Mutations of a minibinder against sarcosine oxidase subunit gamma

The target was sarcosine oxidase subunit gamma from Alphaproteobacteria.

Target sequence: MTAFGARDPRVGRVGALTVNERSDIALASVAIRRGRDLTASAAAAGVPLPGPARHLSGTPCSAFWVTPEMWFVEAPFASHEDLAAHLKAAMGDAASITEQTDAWVILDLAAPDLAPLLERLSNVDFPAAPKGFATRTVIDHLGCYLIKHGPGSVRLYGPRSSAQSLWHAIEVAAASVW

Starting binder sequence: GEKMKKLKKRLKKLLKLISNDNFYEQGSYFLDFAEYYLNRDYSEDDEEEMEQYLKQFESFYYRWKRRHQ

Folding the sequences together gives this model.
């Protein structure tokens, strides 16, 4: 069941914008415990540990920074349905691991240039942000994570329970741009 | 290095501006950013990453301030 209560992931198009719900991503948070070091265990597991405000792609896992002691780690759901358990086995007592897959709606936004849209949705200085920039931002009063994969490629993580509100805000903003 | 010292001074300046305004709605991520860099040894810091994020929060603050005036 998707964040919108459907069998299939939602796809929408408003002008030049395509919005794709991602229901195929496993997600977990990794919080390093006080005085511990995850460098070796993360490297052995193929988990990047990006610095502040960064997303790094990897194999099998990608990750983005959330706090000085916390990352969100993601992998394909089909191969890593048990991602939190996998990370716990790899990192042991050094980290607190929390399953996150069902807490978020994940939306991939695509257009030739997303800047006009994002100017209406967020205070992020999107054109100036580098590729791989990760941040928390407020979109329509919802606390979201935004990852810039490129000038025409953004992934948003919003509260799953607010998926309809987030989707609607994106549609309205896009209709005023295109 | 010398650049990191200048960047940390810019970070402290922005932190002071934020505490004089009600930027707290956007500011929790910046507070985590500031905690990361201000409590660390200079030799451990990545100047390029710090600068890019600091610029983003400077831009966040002024965009927010413009919209809330």
């Amino acid at each position: 069941m998707t964040a919108f209560g459907a069998r299939d992931p939602r796809v929408g198009r408003v002008g030049a914008l395509t919005v794709n719900e991602r229901s195929d991503i496993a997600l977990a948070s990794v919080a390093i415990r006080r005085g511990r070091d995850l460098t070796a265990s993360a490297a052995a597991a193929g988990v990047p540990l990006p610095g502040p405000a960064r997303h790094l792609s990897g194999t099998p896992c990608s990750a983005f920074w959330v706090t000085p002691e916390m990352w969100f780690v993601e992998a394909p759901f089909a191969s890593h349905e048990d991602l939190a358990a996998h990370l716990k086995a790899a990192m042991g007592d050094a980290a607190s691991i929390t399953e996150q897959t069902d807490a978020w709606v994940i939306l991939d936004l695509a257009a030739p240039d997303l800047a006009p849209l994002l100017e209406r949705l967020s205070n992020v200085d999107f054109p100036a942000a580098p590729k791989g920039f990760a941040t928390r931002t407020v979109i329509d009063h919802l606390g979201c994570y935004l990852i810039k994969h490129g000038p025409g490629s953004v992934r948003l993580y919003g509260p799953r329970s607010s998926a309809q509100s987030l989707w609607h805000a994106i549609e309205v903003a896009a209709a005023s741009v295109w | 290095g010398e650049k990191m010292k200048k960047l940390k001074k810019r970070l402290k300046k922005l932190l002071k501006l934020i505490s004089n305004d009600n930027f707290y709605e956007q500011g929790s991520y910046f507070l985590d950013f500031a905690e990361y860099y201000l409590n660390r040894d200079y030799s451990e810091d990545d100047e390029e990453e710090m600068e890019q994020y600091l610029k983003q929060f400077e831009s966040f603050y002024y965009r927010w301030k413009r919209r809330h005036q």

All structures and binding outcomes described here were computed, and none was measured experimentally.

Round 1. The binder mutations were tyrosine 29 to valine, tyrosine 36 to tryptophan and glutamine 52 to glutamate. The predicted verdict was strongly destabilizing for binding, with no reliable placement on the target. In helix 2, Tyr29 had hydrogen-bonded to the backbone of target Trp65 and lain against Val66, Thr135 and Arg136. Valine probably could not span that patch, although the three effects were not separable. The starting sequence remained the working design.

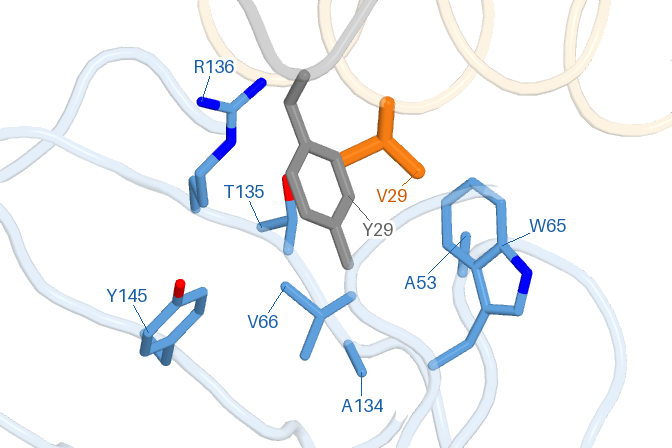
Tyrosine 29 to valine near target Trp65, Val66 and Arg136, with the old side chain gray, the new one orange and target residues blue. Each close-up shows one of several predicted models, with close polar atoms joined by dashes; the discussion ignores those that don't recur across predictions.

Round 2. If the binder underwent serine 28 to aspartate, phenylalanine 33 to methionine and glutamate 35 to arginine, the complex was predicted to form about as readily. In helix 2, Arg35 replaced a like-charge approach to target Glu69 with a salt bridge, and Met33 touched target Trp65 as well as Pro52. Position 28, however, lost its hydrogen bond to target Arg136. These effects may have canceled, and none was carried forward.

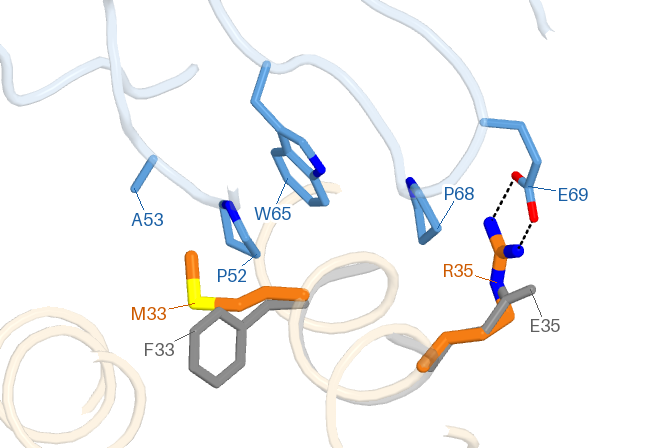
Phenylalanine 33 to methionine and glutamate 35 to arginine near target Pro52, Trp65 and Glu69.

Round 3. Upon mutation of tyrosine 36 to valine, serine 59 to asparagine and arginine 63 to asparagine, the modeled complex formed far less readily. Tyr36 had covered target Pro52 and Pro68, while in helix 3 Ser59 had hydrogen-bonded to target Asp125 and Arg63 had paired with target Glu119. Losing a ring and a positive charge plausibly explained the lack of a dependable pose. The variant was discarded.

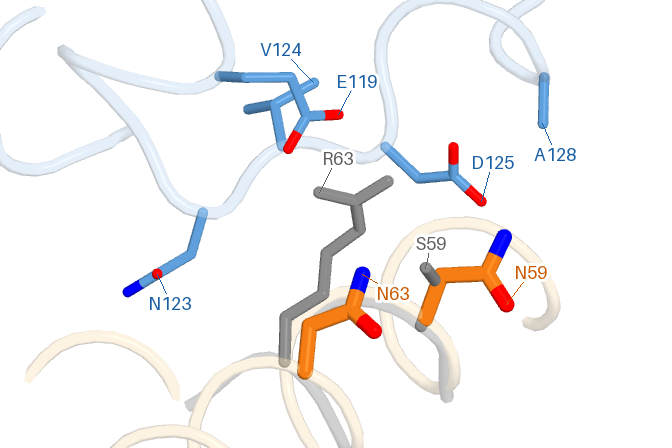
Arginine 63 and serine 59, each to asparagine, overlaid on the earlier pose near target Glu119 and Asp125.

Round 4. Glutamate 25 to histidine, glutamine 56 to glutamate and arginine 67 to tryptophan gave a large loss of predicted affinity. No binding mode could be assigned, and the set was dropped. Gln56 had hydrogen-bonded to the backbone of target Asp125, and Arg67 had formed a salt bridge with target Glu119. Adding an acid and removing a base probably suited this acidic region poorly.

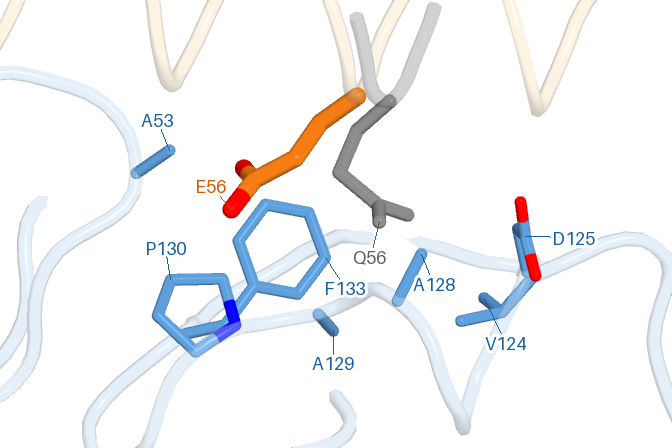
Glutamine 56 to glutamate, overlaid on the earlier pose near target Asp125, Ala129 and Phe133.

Round 5. Under arginine 63 to histidine, tryptophan 64 to tyrosine and arginine 67 to histidine, predicted affinity fell sharply. Both arginines had paired with target Glu119, whereas Trp64 had only grazed target Asn123. Histidine, shorter and mostly uncharged, presumably could not replace those salt bridges. The variant had no credible pose and was not kept.

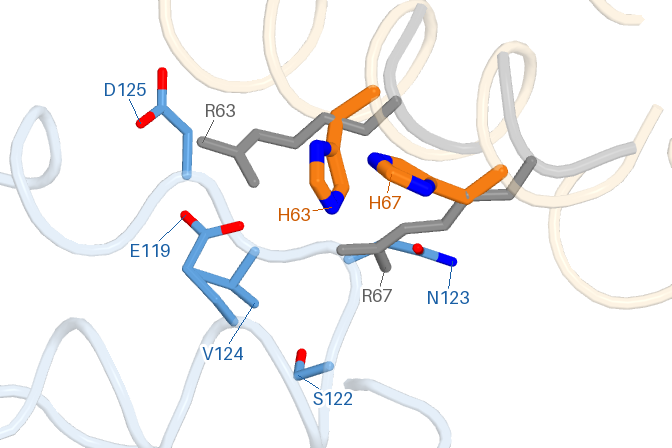
Arginines 63 and 67 to histidine, overlaid on the earlier pose near target Glu119 and Asn123.

Round 6. Glutamine 52 to glutamate, on its own, was expected to strengthen the complex greatly, and it entered the working design. Both the old and new helix 3 side chains rested on target Pro130. Elsewhere, Tyr29 gained contact with target Tyr145, and Gln56 moved its hydrogen bond from the backbone of target Asp125 to that of Ala129. Attraction to nearby target Arg54 may have helped, but the contacts did not explain so large a gain.

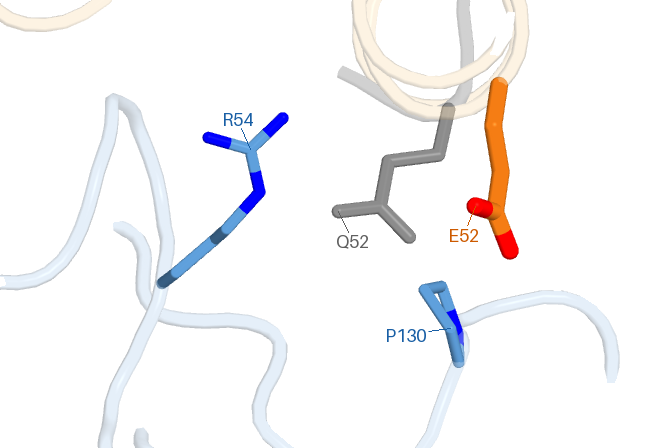
Glutamine 52 to glutamate near target Arg54 and Pro130.

Round 7. The mutations were tyrosine 36 to valine, tyrosine 53 to isoleucine and arginine 63 to glycine. The computed verdict was severely destabilizing, with the pose unresolved, and they were rejected. Tyr53 had lain against target Ala53, Arg54, Pro130 and Phe133, and Arg63 had bridged target Glu119 and Asp125. As in round 3, the ring at 36 and the charge at 63 disappeared together, so neither could be blamed alone.

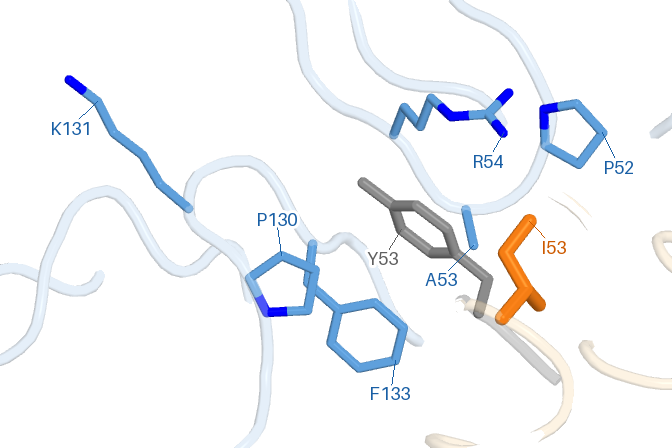
Tyrosine 53 to isoleucine, overlaid on the earlier pose near target Arg54, Pro130 and Phe133.

Round 8. If the binder underwent glutamate 35 to asparagine, glutamate 49 to tyrosine and tyrosine 53 to phenylalanine, the complex was predicted to form much less readily. Its geometry became uncertain, and the working design stood. Asn35 removed a like charge near target Glu69 and Phe53 kept a ring, so the likeliest cost was the salt bridge from Glu49, in helix 3, to target Arg54.

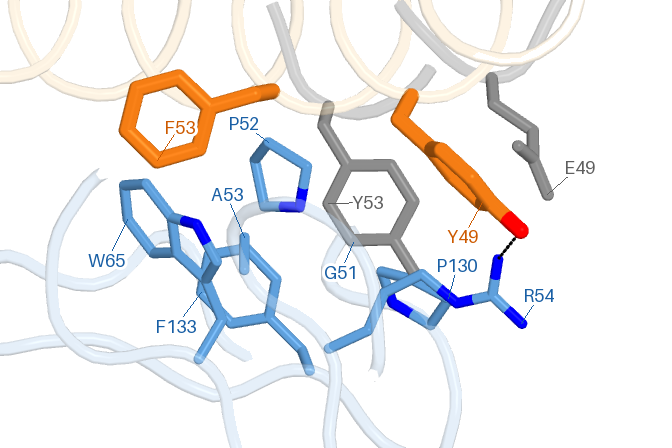
Tyrosine 53 to phenylalanine and glutamate 49 to tyrosine near target Ala53, Arg54 and Phe133.

Round 9. Upon mutation of tryptophan 64 to tyrosine alone, the modeled complex formed far less readily, and the change was not retained. Either ring contacted target Asn123. Binder Glu25 lost hydrogen bonds to target Asn123 and Thr137, but Gln26 gained one to Asn123 and Asp32 gained a salt bridge to target Arg136. This exchange did not account for the size of the loss.

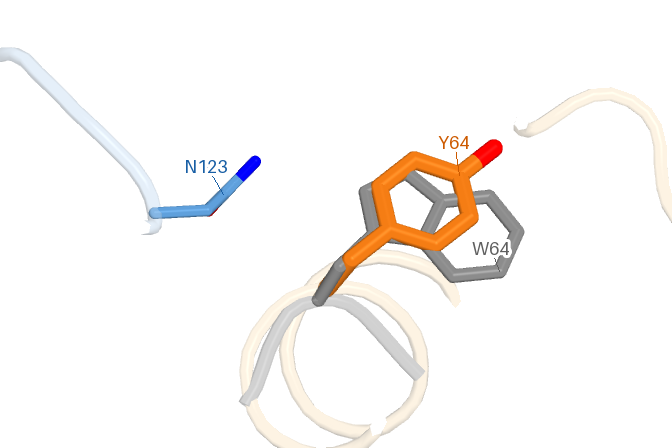
Tryptophan 64 to tyrosine beside target Asn123.

Round 10. Glutamine 26 to glutamate, phenylalanine 60 to asparagine and arginine 63 to lysine gave a gain in predicted affinity, and all joined the working design. Gln26, in helix 2, had merely touched target Arg136, whereas Glu26 hydrogen-bonded to target Asn123, Thr137 and the Val138 backbone. Asn60 traded some of the ring's packing for a hydrogen bond to the target Asp125 backbone. Lys63 kept the salt bridge to target Glu119, lost that to Asp125 and bonded to the backbone of Ser122 and Val124. Polar groups appeared to suit this loop's exposed backbone, though no mutation could be credited individually.

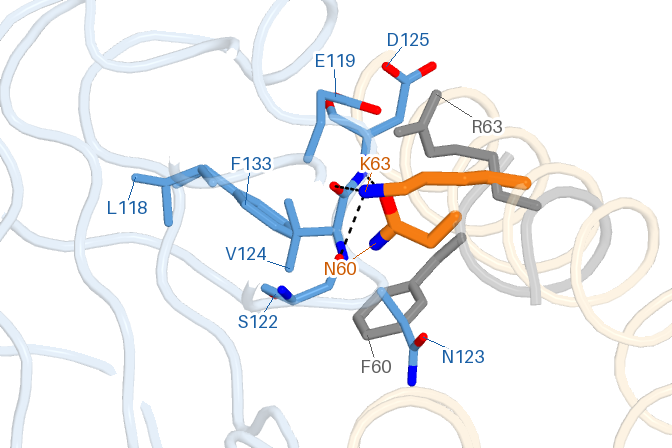
Arginine 63 to lysine and phenylalanine 60 to asparagine near target Glu119, Ser122, Val124 and Asp125.

Round 11. Under tyrosine 53 to serine, glutamine 56 to alanine and tryptophan 64 to tyrosine, predicted affinity rose, and the variant became the working design. Ser53 exchanged broad packing for a hydrogen bond to target Arg54. Ala56 gave up hydrogen bonds to the target backbone but still touched target Phe133, and binder Phe33 newly reached target Ala53. Smaller side chains may have let the helices settle closer. Tyr64, still against target Asn123, was tolerated here despite round 9, suggesting that its effect depended on context.

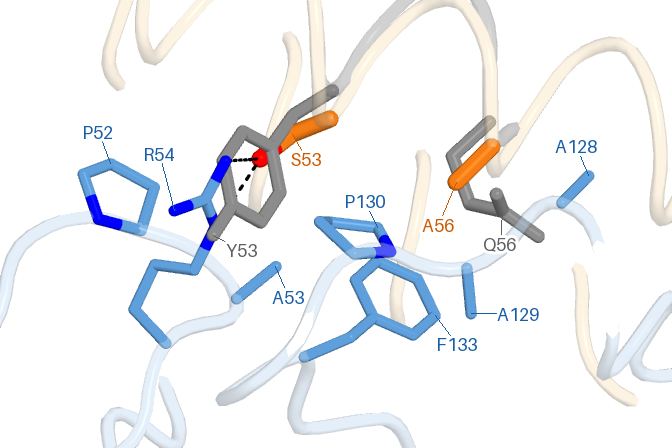
Glutamine 56 to alanine and tyrosine 53 to serine near target Arg54, Ala129 and Phe133.

Round 12. Glutamate 25 to glycine was expected to leave binding essentially unchanged, and it was not adopted. This loop residue had rested on target Val138, which glycine scarcely reached. The contact was apparently dispensable in this design.

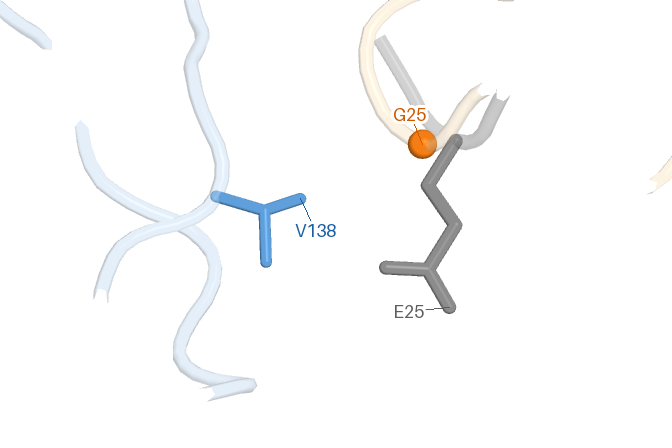
Glutamate 25 to glycine beside target Val138.

Round 13. The mutations were glutamate 25 to lysine, glutamate 26 to proline and glutamate 52 to valine. The predicted verdict was destabilizing, and they were set aside. Neither Lys25 nor Pro26 held a stable target contact. Val52 still touched target Pro130, but the salt bridges now linking Glu52 and Glu49 to target Arg54 both vanished. Given round 12, positions 26 and 52 were the likelier causes.

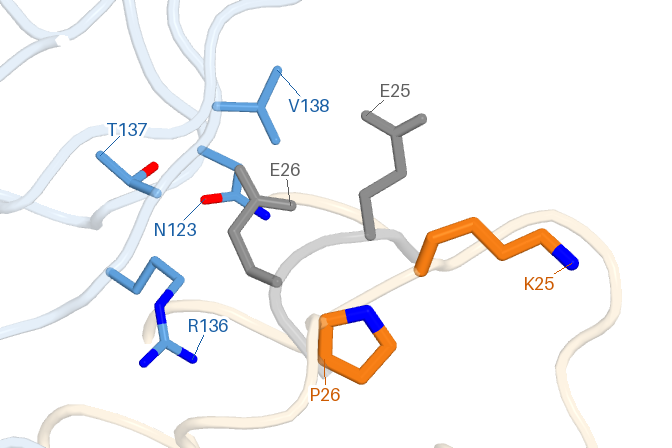
Glutamate 26 to proline and glutamate 25 to lysine near target Asn123, Thr137 and Val138.

Round 14. If the binder underwent tyrosine 29 to arginine, the complex was predicted to form far less readily, so tyrosine stayed. Its side chain had spanned target Ala53, Trp65, Val66 and Ala134 through Arg136, hydrogen-bonding to the Trp65 and Ala134 backbones. Arginine packed only against Trp65 and Arg136 and bonded to the Val66 backbone. This single mutation suggested that the site needed the ring's breadth and its hydroxyl.

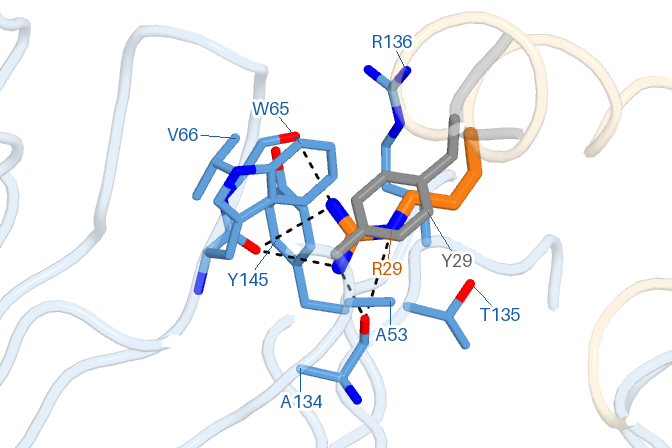
Tyrosine 29 to arginine near target Trp65, Val66, Ala134 and Arg136.

Round 15. Upon mutation of glutamate 26 to alanine, aspartate 32 to threonine and glutamate 49 to methionine, the modeled complex formed much less readily, and the set was discarded. Ala26 lost the hydrogen bonds to target Asn123, Thr137 and Val138, and Met49 lost the salt bridge to target Arg54. Thr32 shifted from target Pro68 to Trp65. Removing two polar anchors probably outweighed that new contact.

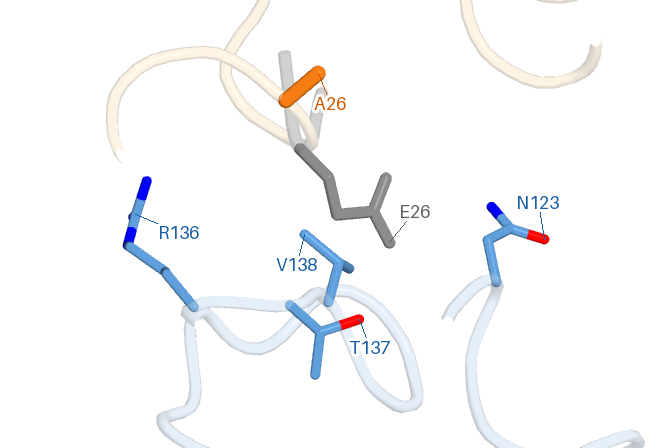
Glutamate 26 to alanine near target Asn123, Thr137 and Val138.

Round 16. Tyrosine 29 to lysine, tyrosine 36 to leucine and serine 59 to glycine gave a large loss of predicted affinity, with no trustworthy pose, and were rejected. They removed the rings over target Trp65 and over Pro52 and Pro68, along with a contact to target Asp125. Round 14 suggested that losing Tyr29 could have been enough.

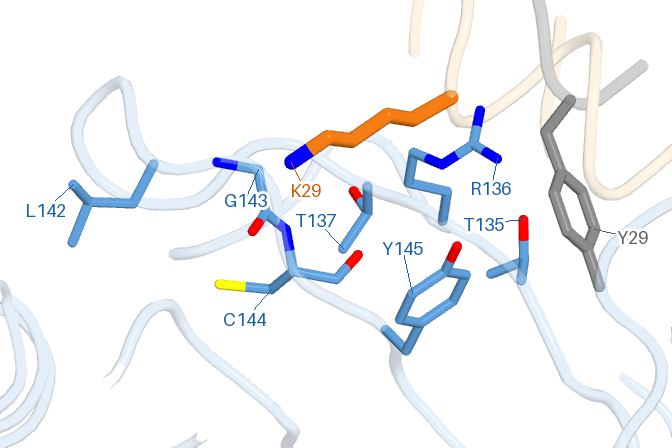
Tyrosine 29 to lysine, overlaid on the earlier pose near target Thr135, Arg136 and Tyr145.

The best design overall came from round 11 and combined the mutations of rounds 6, 10 and 11. It had a confidently modeled interface and was predicted to bind far better than the starting binder.

Final binder sequence: GEKMKKLKKRLKKLLKLISNDNFYEEGSYFLDFAEYYLNRDYSEDDEEEMEESLKAFESNYYKYKRRHQ

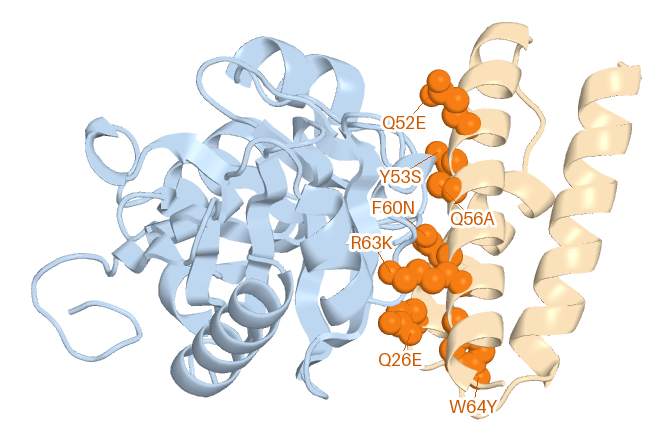
The final complex, with the target pale blue, the binder pale orange and side chains differing from the start as orange spheres.

On helix 2, the predictions favored tyrosine at 29, against target Trp65 and Ala134 through Arg136, and glutamate at 26, hydrogen-bonding to target Asn123, Thr137 and Val138. They also favored keeping Tyr36 over target Pro52 and Pro68, although it was never mutated alone. On helix 3, they favored glutamates at 49 and 52 facing target Arg54, and long, positively charged side chains at 63 and 67 along the target's Glu119 to Val124 stretch. Small residues at 53 and 56 and asparagine at 60 were supported only in combination. Position 25 tolerated glycine, and tyrosine at 64 depended on context. The changes to avoid, according to the predictions, were replacing Tyr29 and, on evidence from combined mutations, replacing Tyr36 or removing the charges at 26, 49, 52, 63 and 67.